Biochemist: The target is a thioredoxin from Actinomycetes: MVEITLITKPGCHLCDDARPIVERVVAGFDQATLTELSILDDPALAERYSDDIPVVLIDGRQHSAWRVDEAKLTDRIRTRLGA

The starting design is an 89-residue minibinder: SEEQEDVAFEALRLIRKRADRQAAITLKKVGIKYSPYVASRVIDQVMVNLQDYYMDNLDEAIRKYAIFKGNEKLIDGFLEEKMREVLAQ

Predicted complex (target, then binder):
Amino acid sequence: MVEITLITKPGCHLCDDARPIVERVVAGFDQATLTELSILDDPALAERYSDDIPVVLIDGRQHSAWRVDEAKLTDRIRTRLGA
Amino acid sequence: SEEQEDVAFEALRLIRKRADRQAAITLKKVGIKYSPYVASRVIDQVMVNLQDYYMDNLDEAIRKYAIFKGNEKLIDGFLEEKMREVLAQ
């Protein structure tokens, strides 16, 4: 099981661009889950990530900031599941 | 390695911390009237370009982190170069 976290905020255009990409990638893996967190709901997330959103974490480790590449995210999830 | 990727993101974070100030300076130098919209677009494009490059070149990311952590003022000239490249397109 691989846990994918997407960290965003409302009104973020880069976040709106990234969300369908991340959703589509994660939907392709039965053993992957997606949780979206808003920096507006958690001051610690805001302090850590507000300049970097959208942030993608894979099992709590940062995978990307600002823009997500569909192929690279897919490959990383495959590696985590096949390893 | 995952540890090298963590260092690369720390390098990007160090650079990002100085980007707002440097965008204002660089836009003024090249004669573009400052606006938060223009600055944000330049910063976003620089950071996306750097992320793409460093994630494919982790040795370079680690080297830059060491240099910049030791003297963060060097980030300003580096950012100006990258911002000028983005603005030239």

How does it sit on the target?

Structural biologist: All structures and binding effects here are computed predictions, not measurements. On the binder's first helix, Glu2, Glu5 and Asp6 face target Arg61, Arg76 and Arg80. Binder Phe9 lies on a target strand, while Arg13 and Arg16 pair with target Asp52 and Asp51, respectively. The second helix meets target Leu14, Ser64 through Arg67, and Lys72.

Biochemist: Does swapping Gln22 to Pro and Lys73 to Glu make this a better binder?

Structural biologist: Yes, it is predicted to, and both swaps are kept. Position 22 is in the binder's first helix and 73 in its fourth. Neither has a lasting contact with the target before or after, so the contacts don't explain the gain.

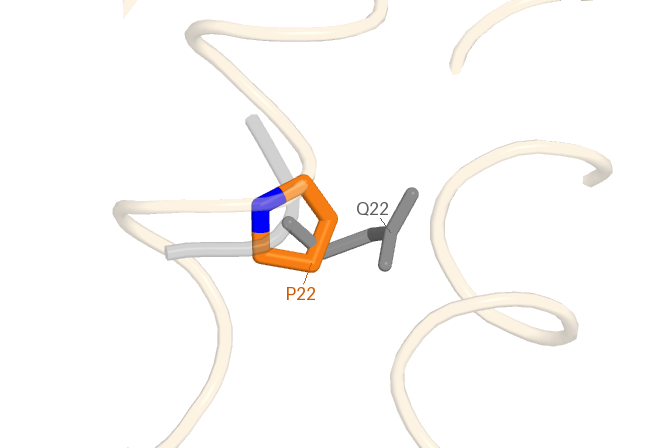
Gln22 to Pro, with the old side chain gray and the new one orange; target residues, blue in close-ups, are too distant to appear. Here and below, any dashes link polar atoms that lie close in one sampled model; the text goes by what most predictions agree on, which may be fewer bonds.

Biochemist: After adding Val30 to Leu and Arg63 to Glu, how well does it bind?

Structural biologist: Better than before, by prediction, making this the best design so far. These binder positions, in the first and third helices, also lack steady target contacts. An effect on the binder's own fold is possible, but neither swap can be singled out.

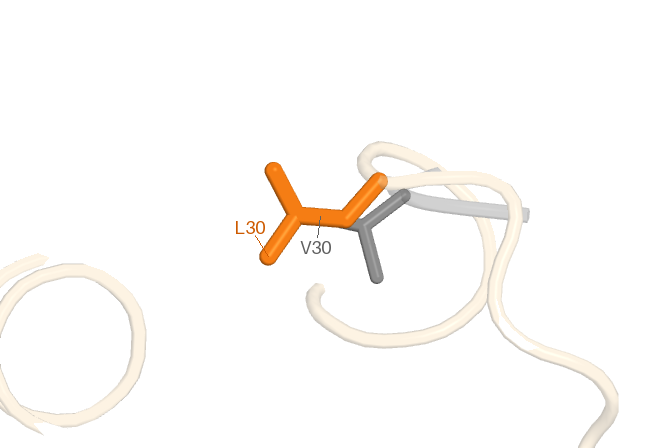
Val30 to Leu, with no target residue near enough to draw.

Biochemist: Is Arg13 to Gln likely to harm binding?

Structural biologist: Yes, the predicted harm is large, so arginine stays. In the first helix, binder Arg13 forms a salt bridge with target Asp52 and a hydrogen bond to target Gln62. Glutamine trades both for a hydrogen bond to the backbone of target Arg48. Those links apparently outweigh the cost of placing a positive charge near Arg48.

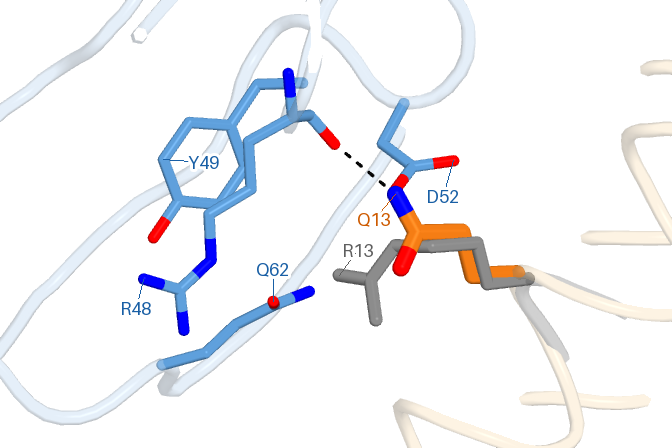
Arg13 to Gln, with target Arg48, Tyr49, Asp52 and Gln62.

Biochemist: Is Glu2 to Leu with Arg13 to Val an upgrade?

Structural biologist: No, a large computed downgrade from the best design so far. The mutant cannot be placed reliably on the target, so its contacts are unknown. Hydrophobic side chains could not replace Glu2's salt bridges to target Arg61 and Arg80, or Arg13's polar links, but the blame can't be divided.

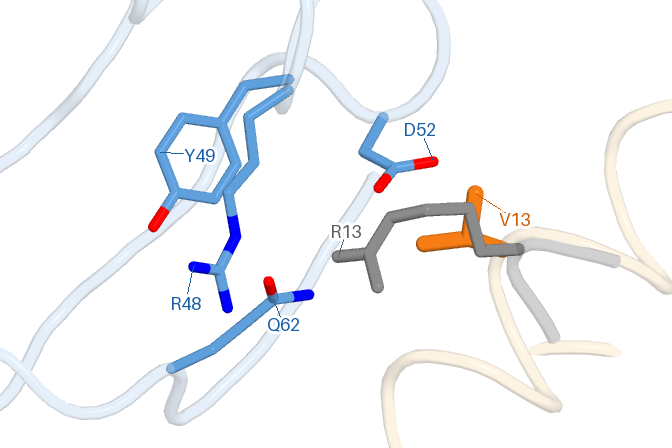
Arg13 to Val, with target Arg48, Tyr49, Asp52 and Gln62.

Biochemist: Does Arg13 to Gln together with Asp44 to Asn make a better binder?

Structural biologist: No, a worse one in the predictions. Gln13 again bonds only to the backbone of target Arg48, and a salt bridge that binder Glu10 makes with that residue disappears. In the second helix, Asn44 rests against target Leu14 as aspartate does. The loss is smaller than with Gln13 alone, hinting that removing the charge at 44 helps.

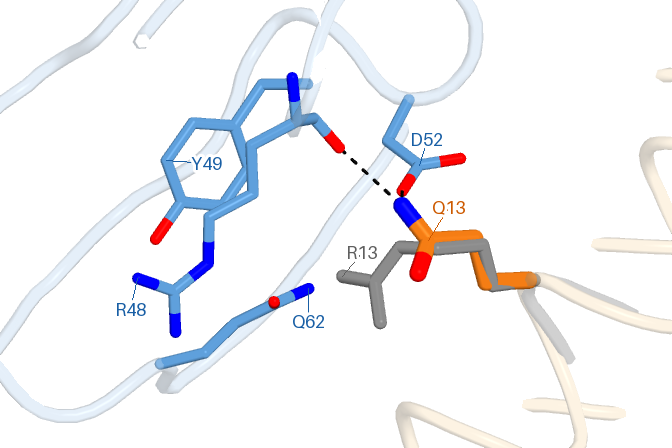
Arg13 to Gln beside target Arg48, Tyr49, Asp52 and Gln62.

Biochemist: After Asp44 to Tyr, how well does it bind?

Structural biologist: Much better than before, the predictions say, and this becomes the best design so far. Aspartate touches only target Leu14, whereas tyrosine also lies against target Trp66 and Arg67. A broad aromatic ring plausibly suits these nonpolar surfaces and arginine's flat end better than a small carboxylate that prefers water.

Elsewhere, binder Asp52 gains a salt bridge to target Arg67, and binder Asp6 and Arg13 settle against target Arg61 and Arg48, respectively. Binder Gln45 loses its hydrogen bond to target Arg67, and binder Gln51 its packing against target Ala65.

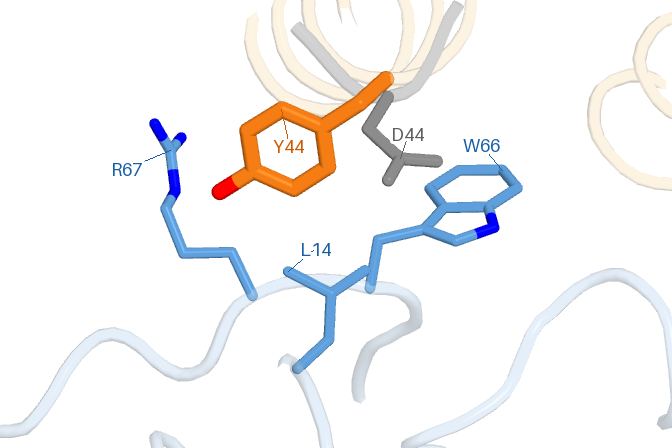
Asp44 to Tyr, with target Leu14, Trp66 and Arg67.

Biochemist: Is Phe9 to Leu with Arg16 to Lys likely to be harmful?

Structural biologist: Yes, it is expected to be very harmful. In the first helix, Phe9 spans target Gln62, His63 and Ser64, while leucine reaches only Gln62. Lys16 keeps arginine's contact with target Trp66, but bonds to the backbone of target Asp51 instead of packing against that residue. Binder Glu10 loses its salt bridge, and binder Asp56 replaces binder Asp52 opposite target Lys72. Either swap could contribute.

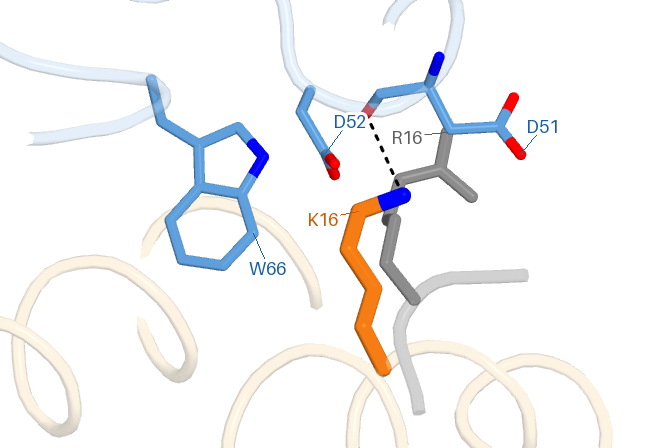
Arg16 to Lys, with target Asp51, Asp52 and Trp66.

Biochemist: Is Arg13 to Lys with Tyr44 to Asp an upgrade?

Structural biologist: No, a steep predicted downgrade. Lysine keeps the links to target Asp52 and the Arg48 backbone, but loses the Gln62 hydrogen bond and the packing against target Arg48 and Tyr49. Asp44 gives up target Trp66 and Arg67. Undoing the tyrosine's large gain could be explanation enough, so lysine's own cost is uncertain.

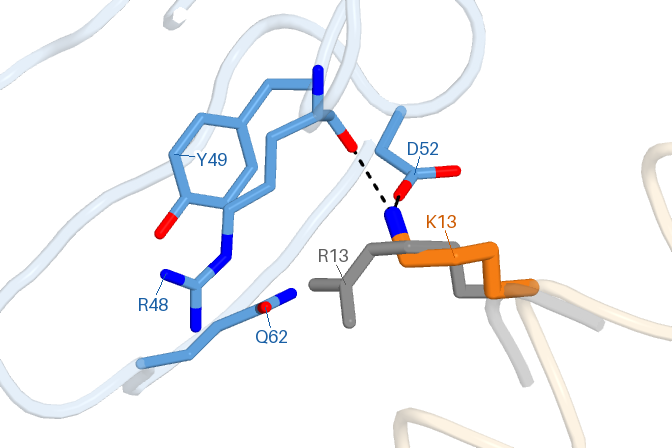
Arg13 to Lys, with target Arg48, Tyr49, Asp52 and Gln62.

Biochemist: Does Asp6 to Ile improve the binder?

Structural biologist: No, it is modelled as worse. Both side chains reach from the first helix to lie against target Arg61, but only aspartate forms a salt bridge. That suggests the charge matters beyond simply filling the space.

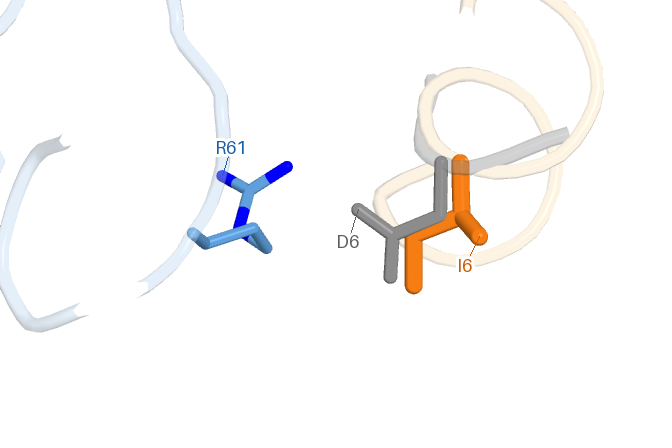
Asp6 to Ile, with target Arg61.

Biochemist: After Phe9 to Met, how well does it bind?

Structural biologist: Less well than the best design so far, by prediction. Like leucine, methionine holds on to target Gln62 but loses His63 and Ser64. A flat, rigid ring seems to cover this strand better than either aliphatic side chain, so hydrophobicity alone is probably insufficient.

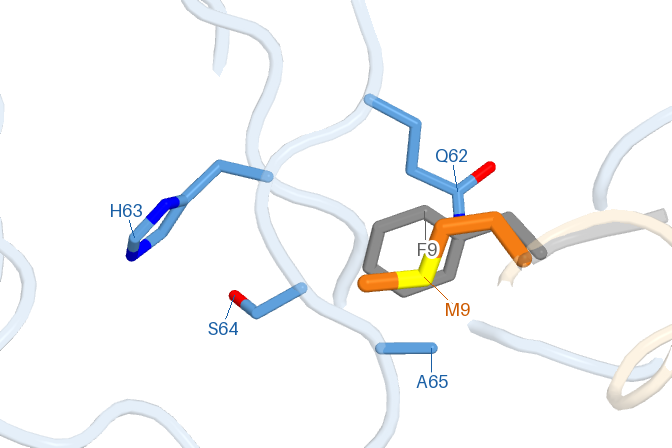
Phe9 to Met, with target Gln62, His63, Ser64 and Ala65.

Biochemist: Are Ile25 to Lys and Val38 to Tyr likely to hurt?

Structural biologist: Yes, the pair is predicted to weaken binding. These positions, in the binder's first and second helices, have no persistent target contact in either form, so the interface offers no explanation.

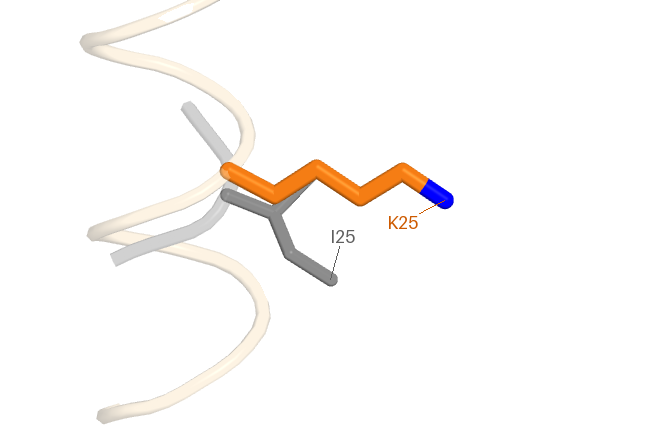
Ile25 to Lys, with no target residue close enough to show.

Biochemist: Is Tyr44 to Asp with Asp59 to Ser an upgrade?

Structural biologist: No, a large downgrade as computed. Position 44 keeps only target Leu14, and binder Asp52 loses its salt bridge to target Arg67, although binder Gln45 regains its hydrogen bond there. Position 59, in the third helix, has no steady target partner either way, so the missing ring is the likelier cause.

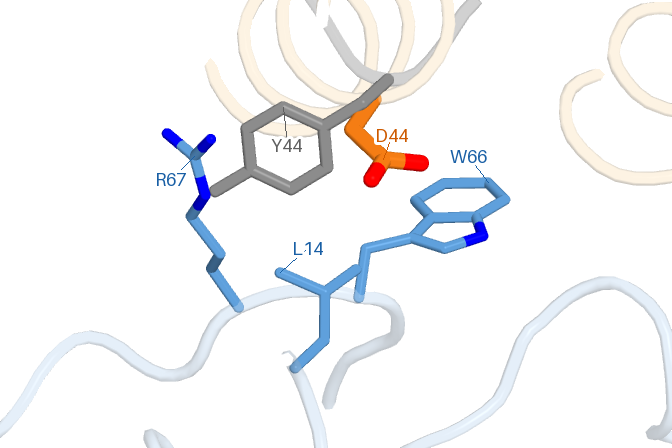
Tyr44 to Asp, with target Leu14, Trp66 and Arg67.

Biochemist: Does Lys33 to Arg make it a better binder?

Structural biologist: No, predicted binding is about the same, and lysine stays. The swap preserves the positive charge in a binder loop where neither residue consistently touches the target.

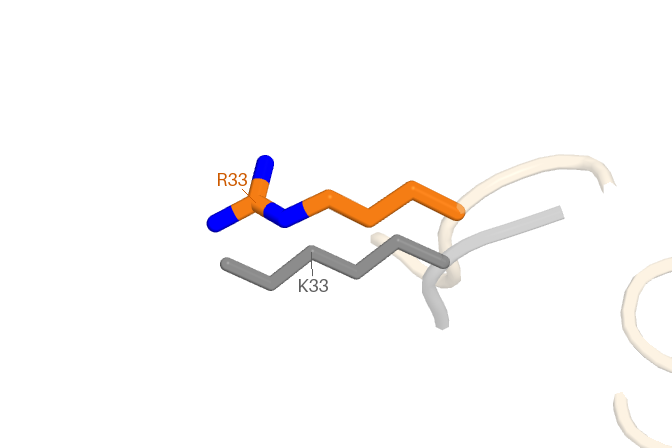
Lys33 to Arg, with no target residue within drawing distance.

Biochemist: After Tyr44 to Asp and Glu63 to Arg, how well does it bind?

Structural biologist: It is expected to bind far less well. Asp44 again loses target Trp66 and Arg67, and binder Asp52 loses its salt bridges to target Arg67 and Lys72. Binder position 63 still makes no regular target contact, and its share of the loss is unclear.

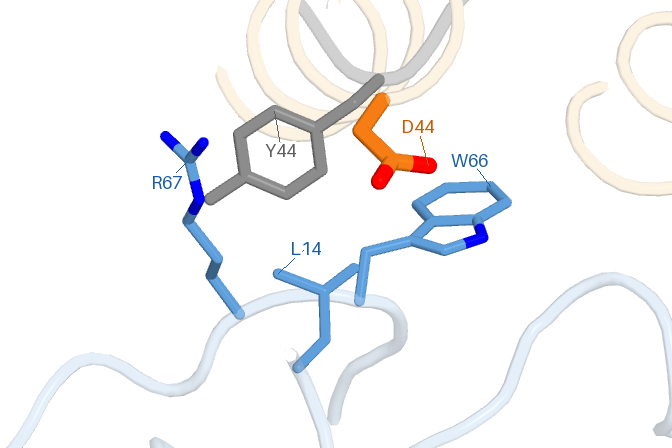
Tyr44 to Asp beside target Leu14, Trp66 and Arg67.

Biochemist: Is Ser40 to Glu with Tyr44 to Asp likely to be harmful?

Structural biologist: Yes, severely so in the predictions. Glu40, a helical turn from position 44, finds no steady target partner, just as serine finds none, while Asp44 touches only target Leu14. The same heavy loss alongside different companion swaps points to the tyrosine's removal.

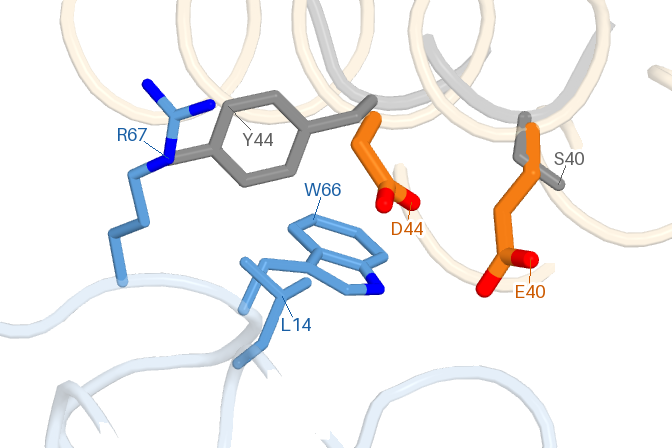
Tyr44 to Asp and Ser40 to Glu, with target Leu14, Trp66 and Arg67.

Biochemist: Is Glu2 to Lys with Glu5 to Ile an upgrade?

Structural biologist: No, this mutant is a major predicted downgrade. At the start of the first helix, Glu2 pairs with target Arg61 and Arg80, and Glu5 with target Arg76. All those salt bridges vanish. Lys2 still leans on Arg61 but brings a positive charge near Arg80, and Ile5 only grazes target Gln62. This arginine-rich patch appears to favor acidic partners, though the swaps aren't tested separately.

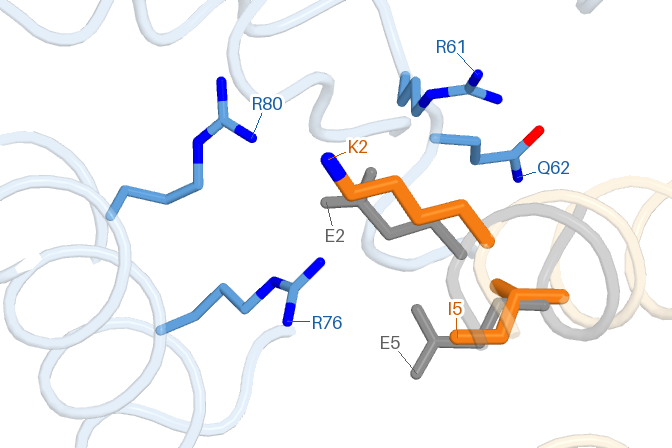
Glu2 to Lys and Glu5 to Ile, with target Arg61, Gln62, Arg76 and Arg80.

Biochemist: Do Lys33 to Ser and Met83 to Ile make a better binder?

Structural biologist: No, modelled binding is much the same, and neither is kept. Position 33 in the loop and 83 in the fourth helix form no lasting target contacts before or after, which fits a neutral result.

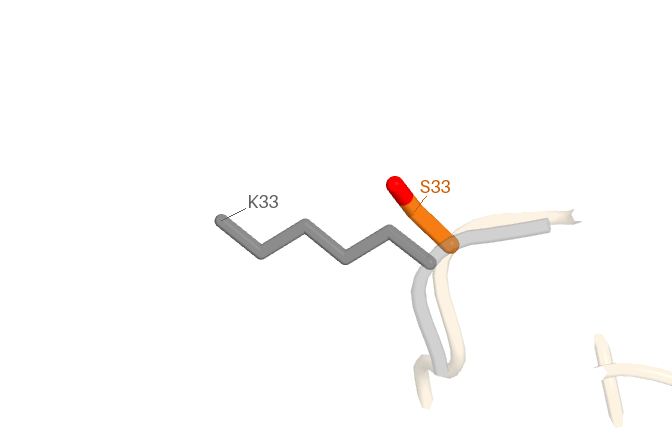
Lys33 to Ser, with no target residue near enough to appear.

Biochemist: Which design is best overall?

Structural biologist: The one carrying Gln22 to Pro, Val30 to Leu, Asp44 to Tyr, Arg63 to Glu and Lys73 to Glu: SEEQEDVAFEALRLIRKRADRPAAITLKKLGIKYSPYVASRVIYQVMVNLQDYYMDNLDEAIEKYAIFKGNEELIDGFLEEKMREVLAQ

It is predicted to bind far better than the starting design, and its interface is modelled with confidence.

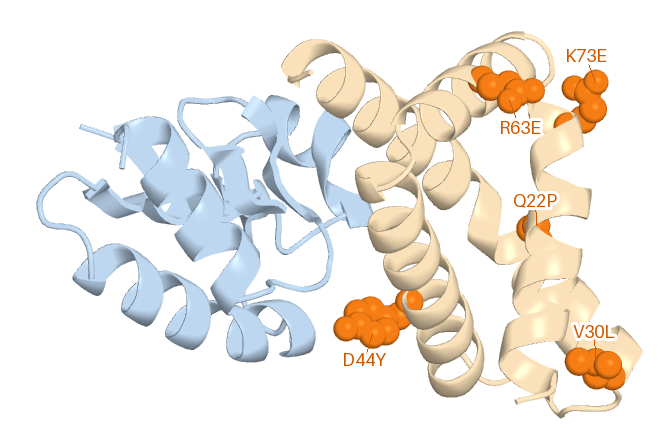
The final complex, with the target pale blue, the binder pale orange and side chains that differ from the start as orange spheres.

Biochemist: So what does this target want from a binder?

Structural biologist: The predictions favor aromatic rings at two binder positions: tyrosine at 44, against target Leu14, Trp66 and Arg67, and phenylalanine at 9, across target Gln62 through Ser64. They favor acidic residues at 2, 5 and 6, facing target Arg61, Arg76 and Arg80, though only position 6 is tested alone. At 13 they favor arginine, which joins a salt bridge to target Asp52 with hydrogen bonds and packing. Binder Arg16, Met47 and Gln51 also surround target Trp66, but their individual worth is untested.

The predictions argue against aspartate at 44, aliphatic replacements at 9, uncharged residues at 13, and hydrophobic or positive side chains in place of the acids facing the target's arginine patch.